The target is a eukaryotic molybdopterin synthase catalytic subunit: MSAADENIFVEIKDVALDINQYMDVVADPGAGAIATFSGVTRNTFQGKAVIKLEYEAYVPMALKKLQELAHELALRWTVCKIAIAHRTGTVCVGEPSVIIAVSSAHRRECLEAVHWAIDELKATVPIWKKEFFEDGSTWKENEESRRLLQAPGGGRAPAGDASPAAGHLPA

The starting binder is a 117-residue nanobody: EVQLVESGGGLVQPGRSLTLSCAASGFTFSDYPMGWYRQAPGKQRELVAAIYDESTPYADSVKGRFTISRDNAKNSIYLQMNSLRPEDTALYYCAALDLGPNLNLYWGQGTQVTVSS

The site centers on a target helix running through Lys64, Glu68, His71, Glu72, Ala74, Leu75 and Arg76. Beside it lie the target's Asn7, Ile8 and the stretch from Val79 to Ile82. Numbering is sequential along each chain, with no antibody scheme applied.

Every structure and binding outcome here is a computer prediction, not a measurement. Each trial mutates the best nanobody so far, called the incumbent, and is judged against it.

## Trial 1: positions 52 and 99

The binder's Tyr52, in CDR2, rests against target Glu68 and His71, and Leu99, in CDR3, also meets His71. Do lysine in place of Tyr52 and threonine in place of Leu99 improve binding, or are they a liability?

The pair is a serious predicted liability, with no reliable pose. Losing the aromatic ring against the helix may matter, though the mutations are not tested separately.

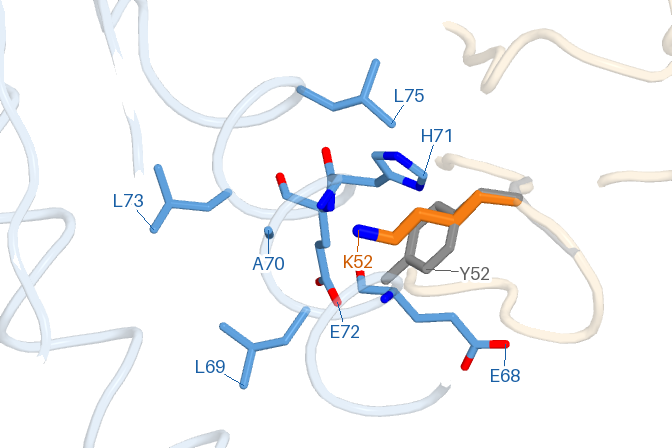
Lysine in place of Tyr52, overlaid on the earlier pose near target Glu68 and His71, with the old side chain gray, the new one orange and target residues blue. Each close-up shows one of several predicted models, with close polar atoms joined by dashes; some don't hold up in repeat predictions, and the text doesn't count them.

## Trial 2: positions 55 and 99

Ser55, in CDR2, grazes target Glu68, while Leu99 lies against target His71. Is a variant with isoleucine in place of Ser55 and aspartate in place of Leu99 predicted to beat the incumbent?

No, it is a long step backward, and its placement is uncertain. The aspartate may be unwelcome near the target's acidic Asp5 and Glu6.

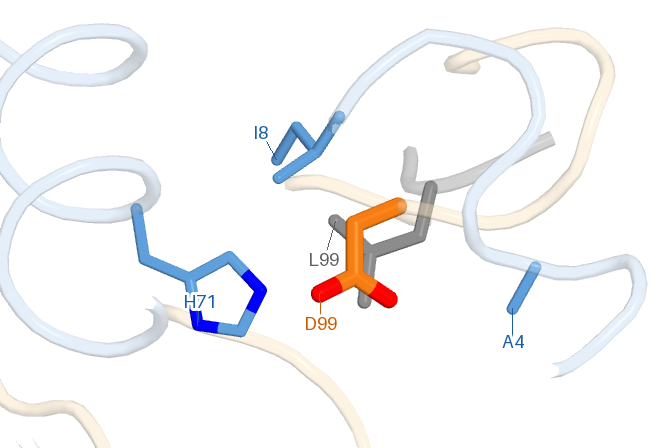
Aspartate in place of Leu99, overlaid on the earlier pose near target Ile8 and His71.

## Trial 3: positions 99 and 100

Leu99 contacts target His71, and the backbone of Gly100 hydrogen-bonds to target Asn7. Does binding get worse or better with threonine in place of Leu99 and tyrosine in place of Gly100?

Better, the prediction says, and both mutations carry forward. Thr99 hydrogen-bonds to target Asp5 and, through its backbone, to Asn7, while Tyr100 leans on target Glu6. Elsewhere, Ser55 settles against target Glu68 and Leu103 against target Val79. CDR3 seems to fit this polar stretch better, though neither mutation can claim the credit alone.

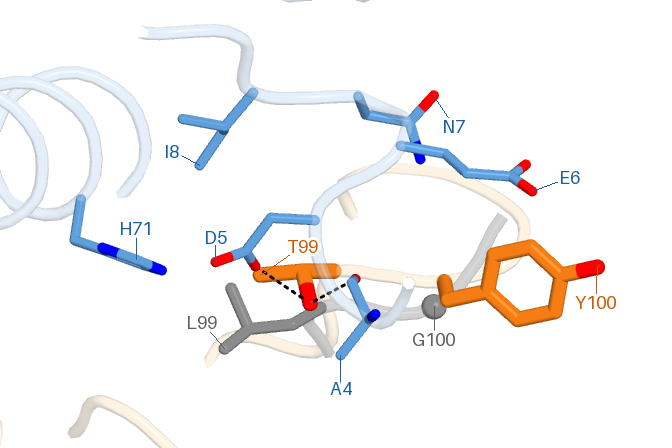
Threonine in place of Leu99 and tyrosine in place of Gly100, with target Asp5, Glu6 and Asn7.

## Trial 4: positions 55 and 57

In CDR2, Ser55 now sits against target Glu68, and Pro57 against target Glu72. Do glycine in place of Ser55 and methionine in place of Pro57 raise affinity?

No, predicted affinity drops sharply, and no dependable pose emerges. Adding a glycine while removing a proline plausibly leaves the loop too floppy.

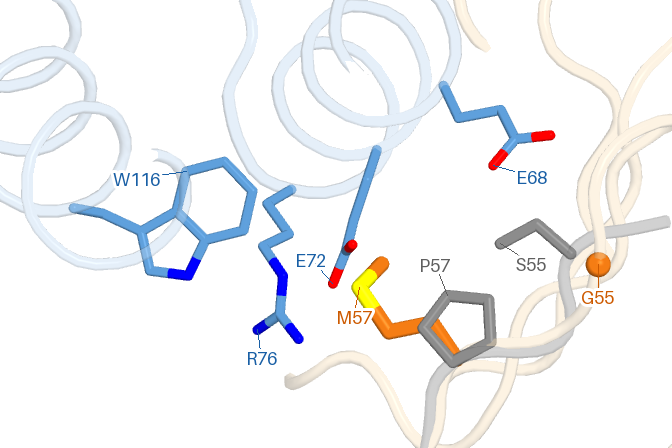
Glycine in place of Ser55 and methionine in place of Pro57, overlaid on the earlier pose near target Glu68 and Glu72.

## Trial 5: positions 55 and 101

Ser55 contacts target Glu68, and the backbone of Pro101, in CDR3, hydrogen-bonds to target Asn7. Are asparagine in place of Ser55 and alanine in place of Pro101 affinity-enhancing, affinity-reducing or neutral?

Affinity-reducing, as modelled. Asn55 hydrogen-bonds to Glu68, but Ala101 only brushes Asn7, and the nanobody shifts. Tyr52 gains contact with target Glu72, and Leu103 with target Ala74. These gains apparently fail to offset the loss of framework packing on target Leu75 and Arg76 and of Thr99's bond to Asn7.

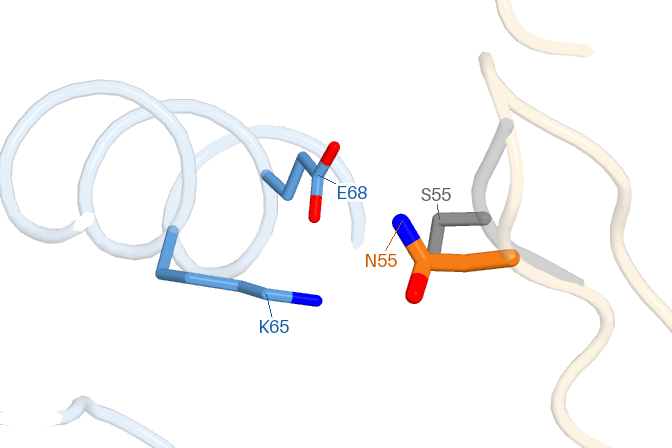
Asparagine in place of Ser55, with target Lys65 and Glu68.

## Trial 6: positions 32 and 33

In CDR1, Tyr32 has no lasting target contact, while Pro33 nestles against target His71 and Leu75. Do phenylalanine in place of Tyr32 and glycine in place of Pro33 help binding or hurt it?

They are predicted to hurt badly, leaving no convincing pose. Glycine offers the helix no side chain and may also loosen the loop.

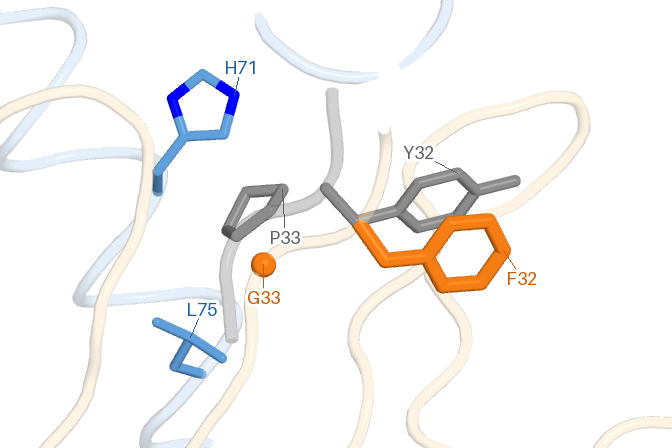
Phenylalanine in place of Tyr32 and glycine in place of Pro33, with target His71 and Leu75.

## Trial 7: positions 33 and 100

Pro33 touches target His71 and Leu75, and Tyr100 touches target Glu6. Are lysine in place of Pro33 and glycine in place of Tyr100 expected to improve on the incumbent?

No, they are a major setback, and the binder cannot be placed with confidence. A long, charged lysine probably fits poorly where compact proline meets the helix.

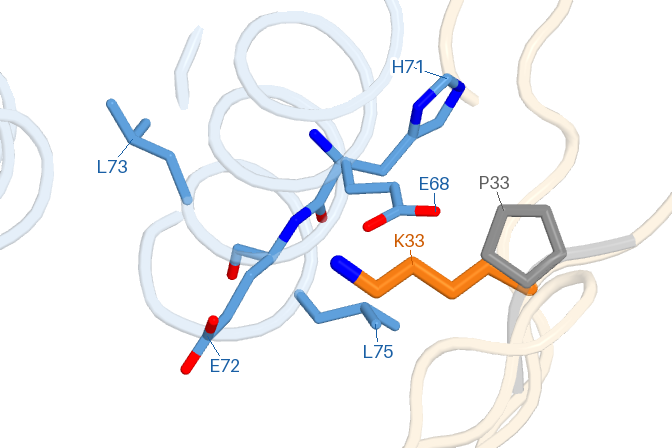
Lysine in place of Pro33, overlaid on the earlier pose near target His71 and Leu75.

## Trial 8: positions 33 and 52

Between them, Pro33 and Tyr52 cover target Glu68, His71 and Leu75. Is binding weaker or stronger with lysine in place of Pro33 and glycine in place of Tyr52?

Much weaker, by prediction. There is no trustworthy pose to inspect, but removing both rings around His71 is a likely cost.

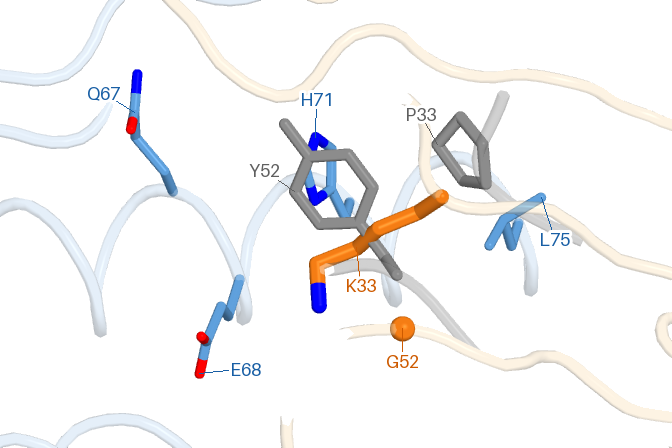
Lysine in place of Pro33 and glycine in place of Tyr52, with target Glu68, His71 and Leu75.

## Trial 9: positions 54 and 55

Glu54, in CDR2, forms a salt bridge with target Lys64, and Ser55 abuts target Glu68. Does affinity improve with tyrosine in place of Glu54 and arginine in place of Ser55?

No, computed affinity falls steeply, and the pose is unresolved. Arginine might seem a good partner for Glu68, but its bulk and the missing salt bridge may outweigh any attraction.

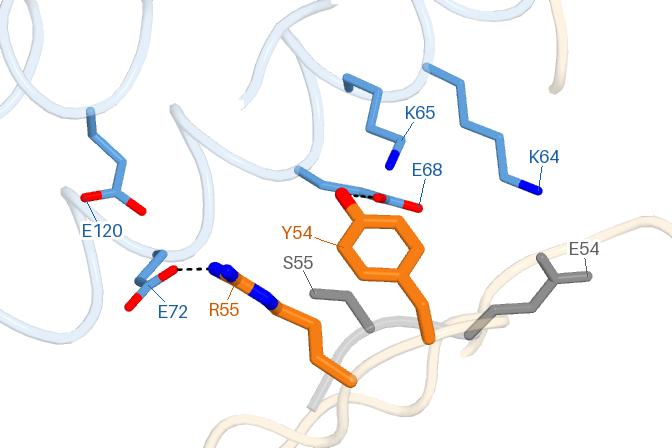
Tyrosine in place of Glu54 and arginine in place of Ser55, with target Lys64 and Glu68.

## Trial 10: positions 33 and 54

Pro33 meets target His71 and Leu75, while Glu54 pairs with target Lys64. Would you class isoleucine in place of Pro33 and tryptophan in place of Glu54 as enhancing affinity, reducing it or neutral?

They greatly reduce predicted affinity and yield no credible pose. Tryptophan cannot keep the charge pair, and branched isoleucine may crowd the helix.

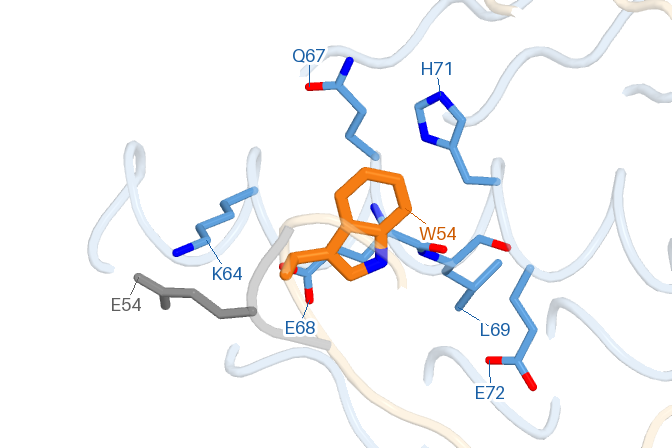
Tryptophan in place of Glu54, overlaid on the earlier pose near target Lys64 and Glu68.

## Trial 11: positions 33 and 53

Pro33 lies on target His71 and Leu75, and Asp53, in CDR2, sits near the like charge of target Glu68. Are glutamate in place of Pro33 and glycine in place of Asp53 an asset or a liability?

A heavy liability in the prediction, with no clear docking position. Any relief from removing Asp53's charge is probably swamped by putting another beside hydrophobic Leu75.

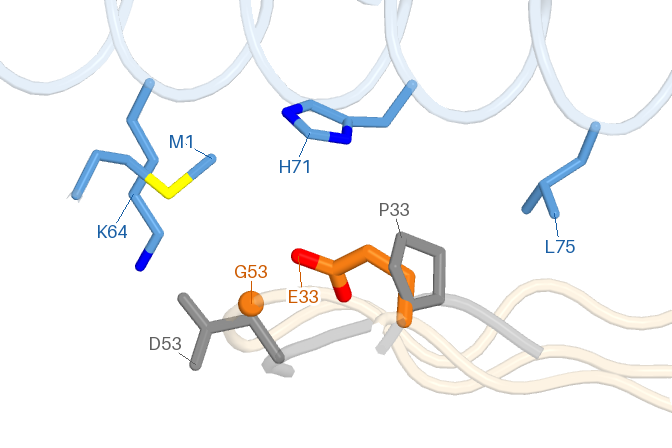
Glutamate in place of Pro33 and glycine in place of Asp53, with target Lys64, His71 and Leu75.

## Trial 12: positions 53 and 100

Asp53 still faces target Glu68, and Tyr100 rests on target Glu6. Are asparagine in place of Asp53 and lysine in place of Tyr100 a predicted improvement?

Yes, and this variant becomes the incumbent. Asn53 only grazes Glu68, and Lys100 skims target Asp5 and Asn7, so direct contacts explain little. The benefit may be electrostatic, since both mutations make the binder less negative beside acidic target residues.

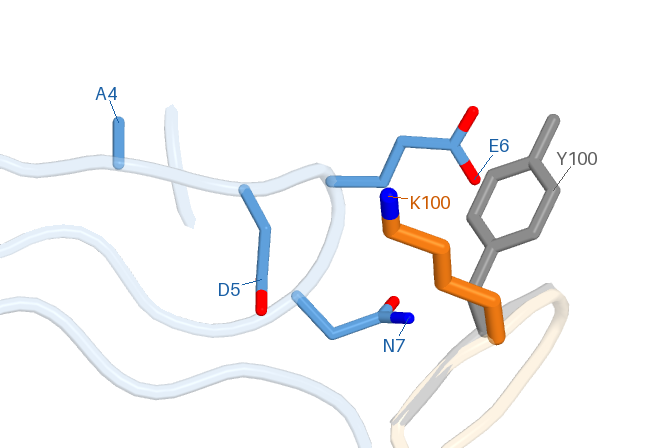
Lysine in place of Tyr100, with target Asp5, Glu6 and Asn7.

## Trial 13: positions 52 and 55

Tyr52 spans target Glu68 and His71, and Ser55 also contacts Glu68. Does binding get worse or better with aspartate in place of Tyr52 and proline in place of Ser55?

Worse, as modelled. Asp52 stays against His71 and hydrogen-bonds to it, but Pro55 makes no consistent contact. Neither position now holds Glu68, which may explain the decline.

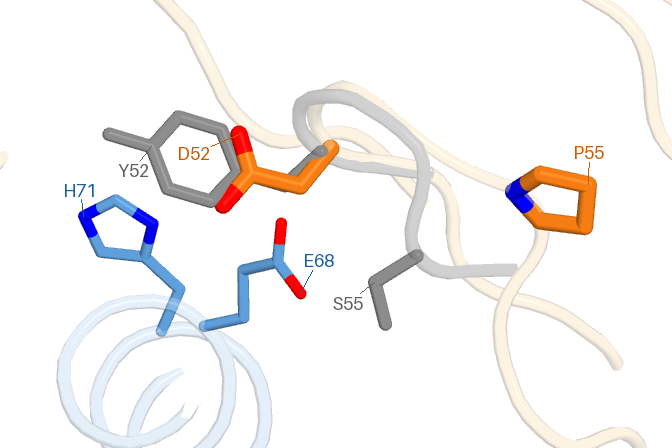
Aspartate in place of Tyr52 and proline in place of Ser55, with target Glu68 and His71.

## Trial 14: positions 57 and 103

Pro57 touches target Glu72, while Leu103, in CDR3, sits among target Asn7, Ile8, Val79, Cys80 and Ile82. Do histidine in place of Pro57 and lysine in place of Leu103 increase affinity?

No, expected affinity plunges, and the pose becomes unreliable. Burying lysine's charge in that largely hydrophobic patch is probably costly, and losing the proline may add to the damage.

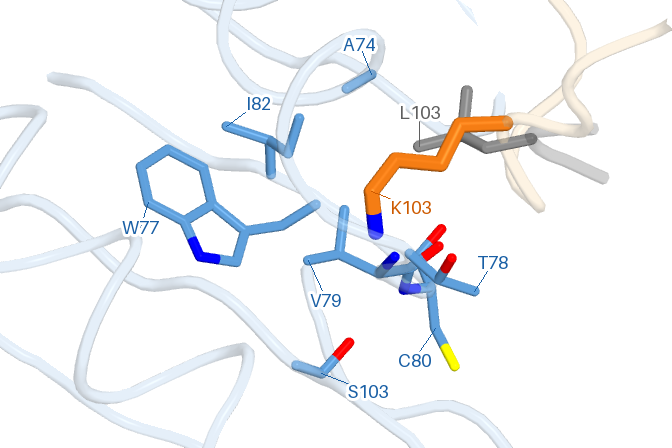
Lysine in place of Leu103, overlaid on the earlier pose near target Val79, Cys80 and Ile82.

## Trial 15: positions 33 and 97

Pro33 contacts target His71 and Leu75, and Leu97, in CDR3, contacts target Ala74 and Leu75. Do valine in place of Pro33 and phenylalanine in place of Leu97 enhance affinity, reduce it or leave it alone?

They are predicted to reduce it severely, with no well-defined complex. Both new residues are hydrophobic, so the trouble may be shape or bulk against the helix.

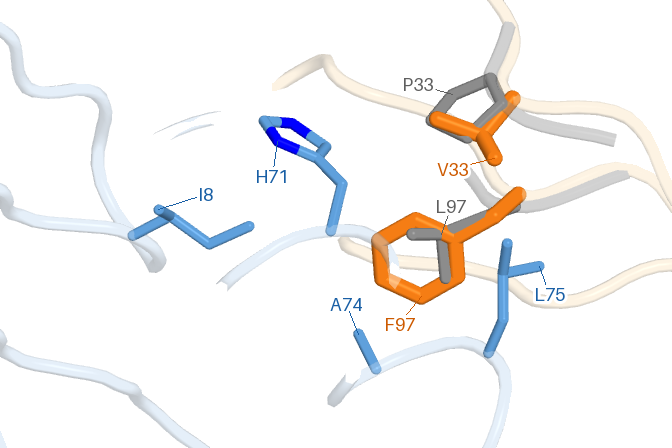
Valine in place of Pro33 and phenylalanine in place of Leu97, overlaid on the earlier pose near target His71, Ala74 and Leu75.

## Trial 16: positions 57 and 97

Pro57 leans on target Glu72, and Leu97 on target Ala74 and Leu75. Do histidine in place of Pro57 and glutamate in place of Leu97 aid binding or hinder it?

They strongly hinder modelled binding, and no firm pose results. Glutamate is probably a poor match for that nonpolar surface, although the histidine may share the blame.

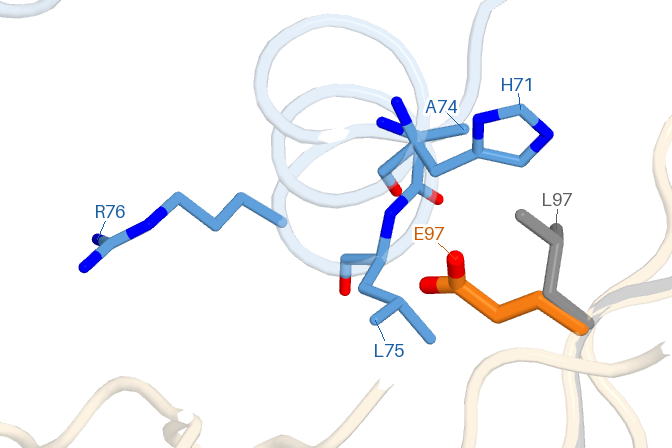
Glutamate in place of Leu97, overlaid on the earlier pose near target Ala74 and Leu75.

## Trial 17: positions 33 and 100

Pro33 sits against target His71 and Leu75, while Lys100 lightly touches target Asp5 and Asn7. Are alanine in place of Pro33 and tyrosine in place of Lys100 predicted to outdo the incumbent?

Yes, they are an improvement, and both are kept. Ala33 retains the contacts with His71 and Leu75, while Tyr100 just brushes Asn7. Alanine may be small enough to fit without crowding, but the contacts do not explain the gain or reveal which mutation supplies it.

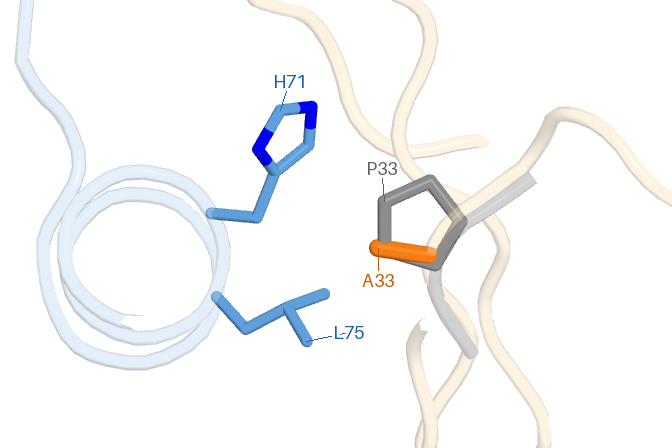
Alanine in place of Pro33, with target His71 and Leu75.

## Trial 18: positions 53 and 105

Asn53 now rests on target Glu68, and Leu105, in CDR3, scarcely reaches target Leu75. Is binding worse or better with tyrosine in place of Asn53 and tyrosine in place of Leu105?

Worse, according to the prediction. Tyr105 lies against Leu75 and hydrogen-bonds to the backbone of target Ala74 and Trp77, and Glu54 adds contacts with target Lys64 and Glu68. However, Tyr53 hardly meets Glu68, and Leu103 lets go of target Ile82. Those losses may outweigh the new bonds.

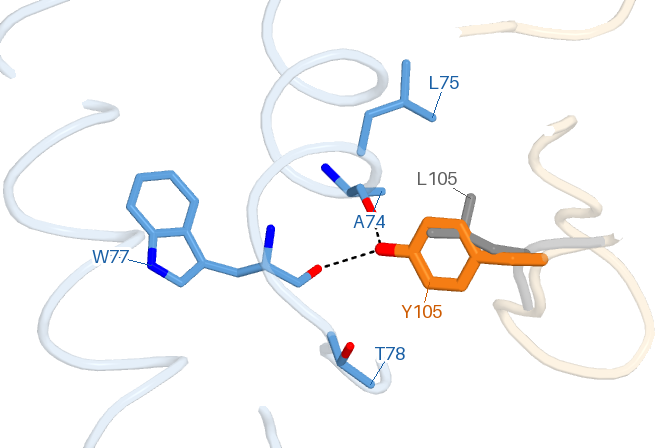
Tyrosine in place of Leu105, with target Ala74, Leu75 and Trp77.

## What the target wants

The best design overall comes from trial 17: EVQLVESGGGLVQPGRSLTLSCAASGFTFSDYAMGWYRQAPGKQRELVAAIYNESTPYADSVKGRFTISRDNAKNSIYLQMNSLRPEDTALYYCAALDTYPNLNLYWGQGTQVTVSS

Relative to the start, it has alanine in place of Pro33, asparagine in place of Asp53, threonine in place of Leu99 and tyrosine in place of Gly100. Its predicted binding is far better, and its interface is modelled with confidence.

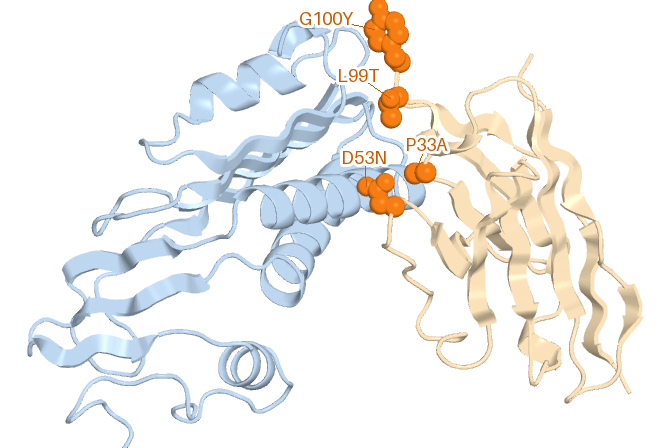
The whole final complex, with the target pale blue, the binder pale orange and side chains that differ from the start as orange spheres.

Because mutations come in pairs, preferences at single positions are inferences. Against target His71, Ala74 and Leu75, the predictions favor nonpolar side chains of modest size: alanine or proline at binder position 33, and leucine at 97. The framework adds a hydrogen bond from Tyr37 to the backbone of target Leu75, and sets Leu47 against target Arg76.

In CDR2, they favor aromatic Tyr52 across target Glu68 and His71, small neutral Asn53 and Ser55 beside Glu68, acidic Glu54 opposite target Lys64, and Pro57 against target Glu72. In CDR3, Thr99 and Pro101 hold target Asn7 through backbone hydrogen bonds, and hydrophobic Leu103 covers the patch around target Ile8, Val79 and Ile82. Position 100 looks more permissive, with both tyrosine and lysine appearing in improved designs.

The predictions argue against charge at binder positions 33, 97 and 103, glycine or branched side chains at 33, and giving up the ring at 52, the salt bridge at 54 or the proline at 57. They also disfavor trading existing packing for extra hydrogen bonds around the helix.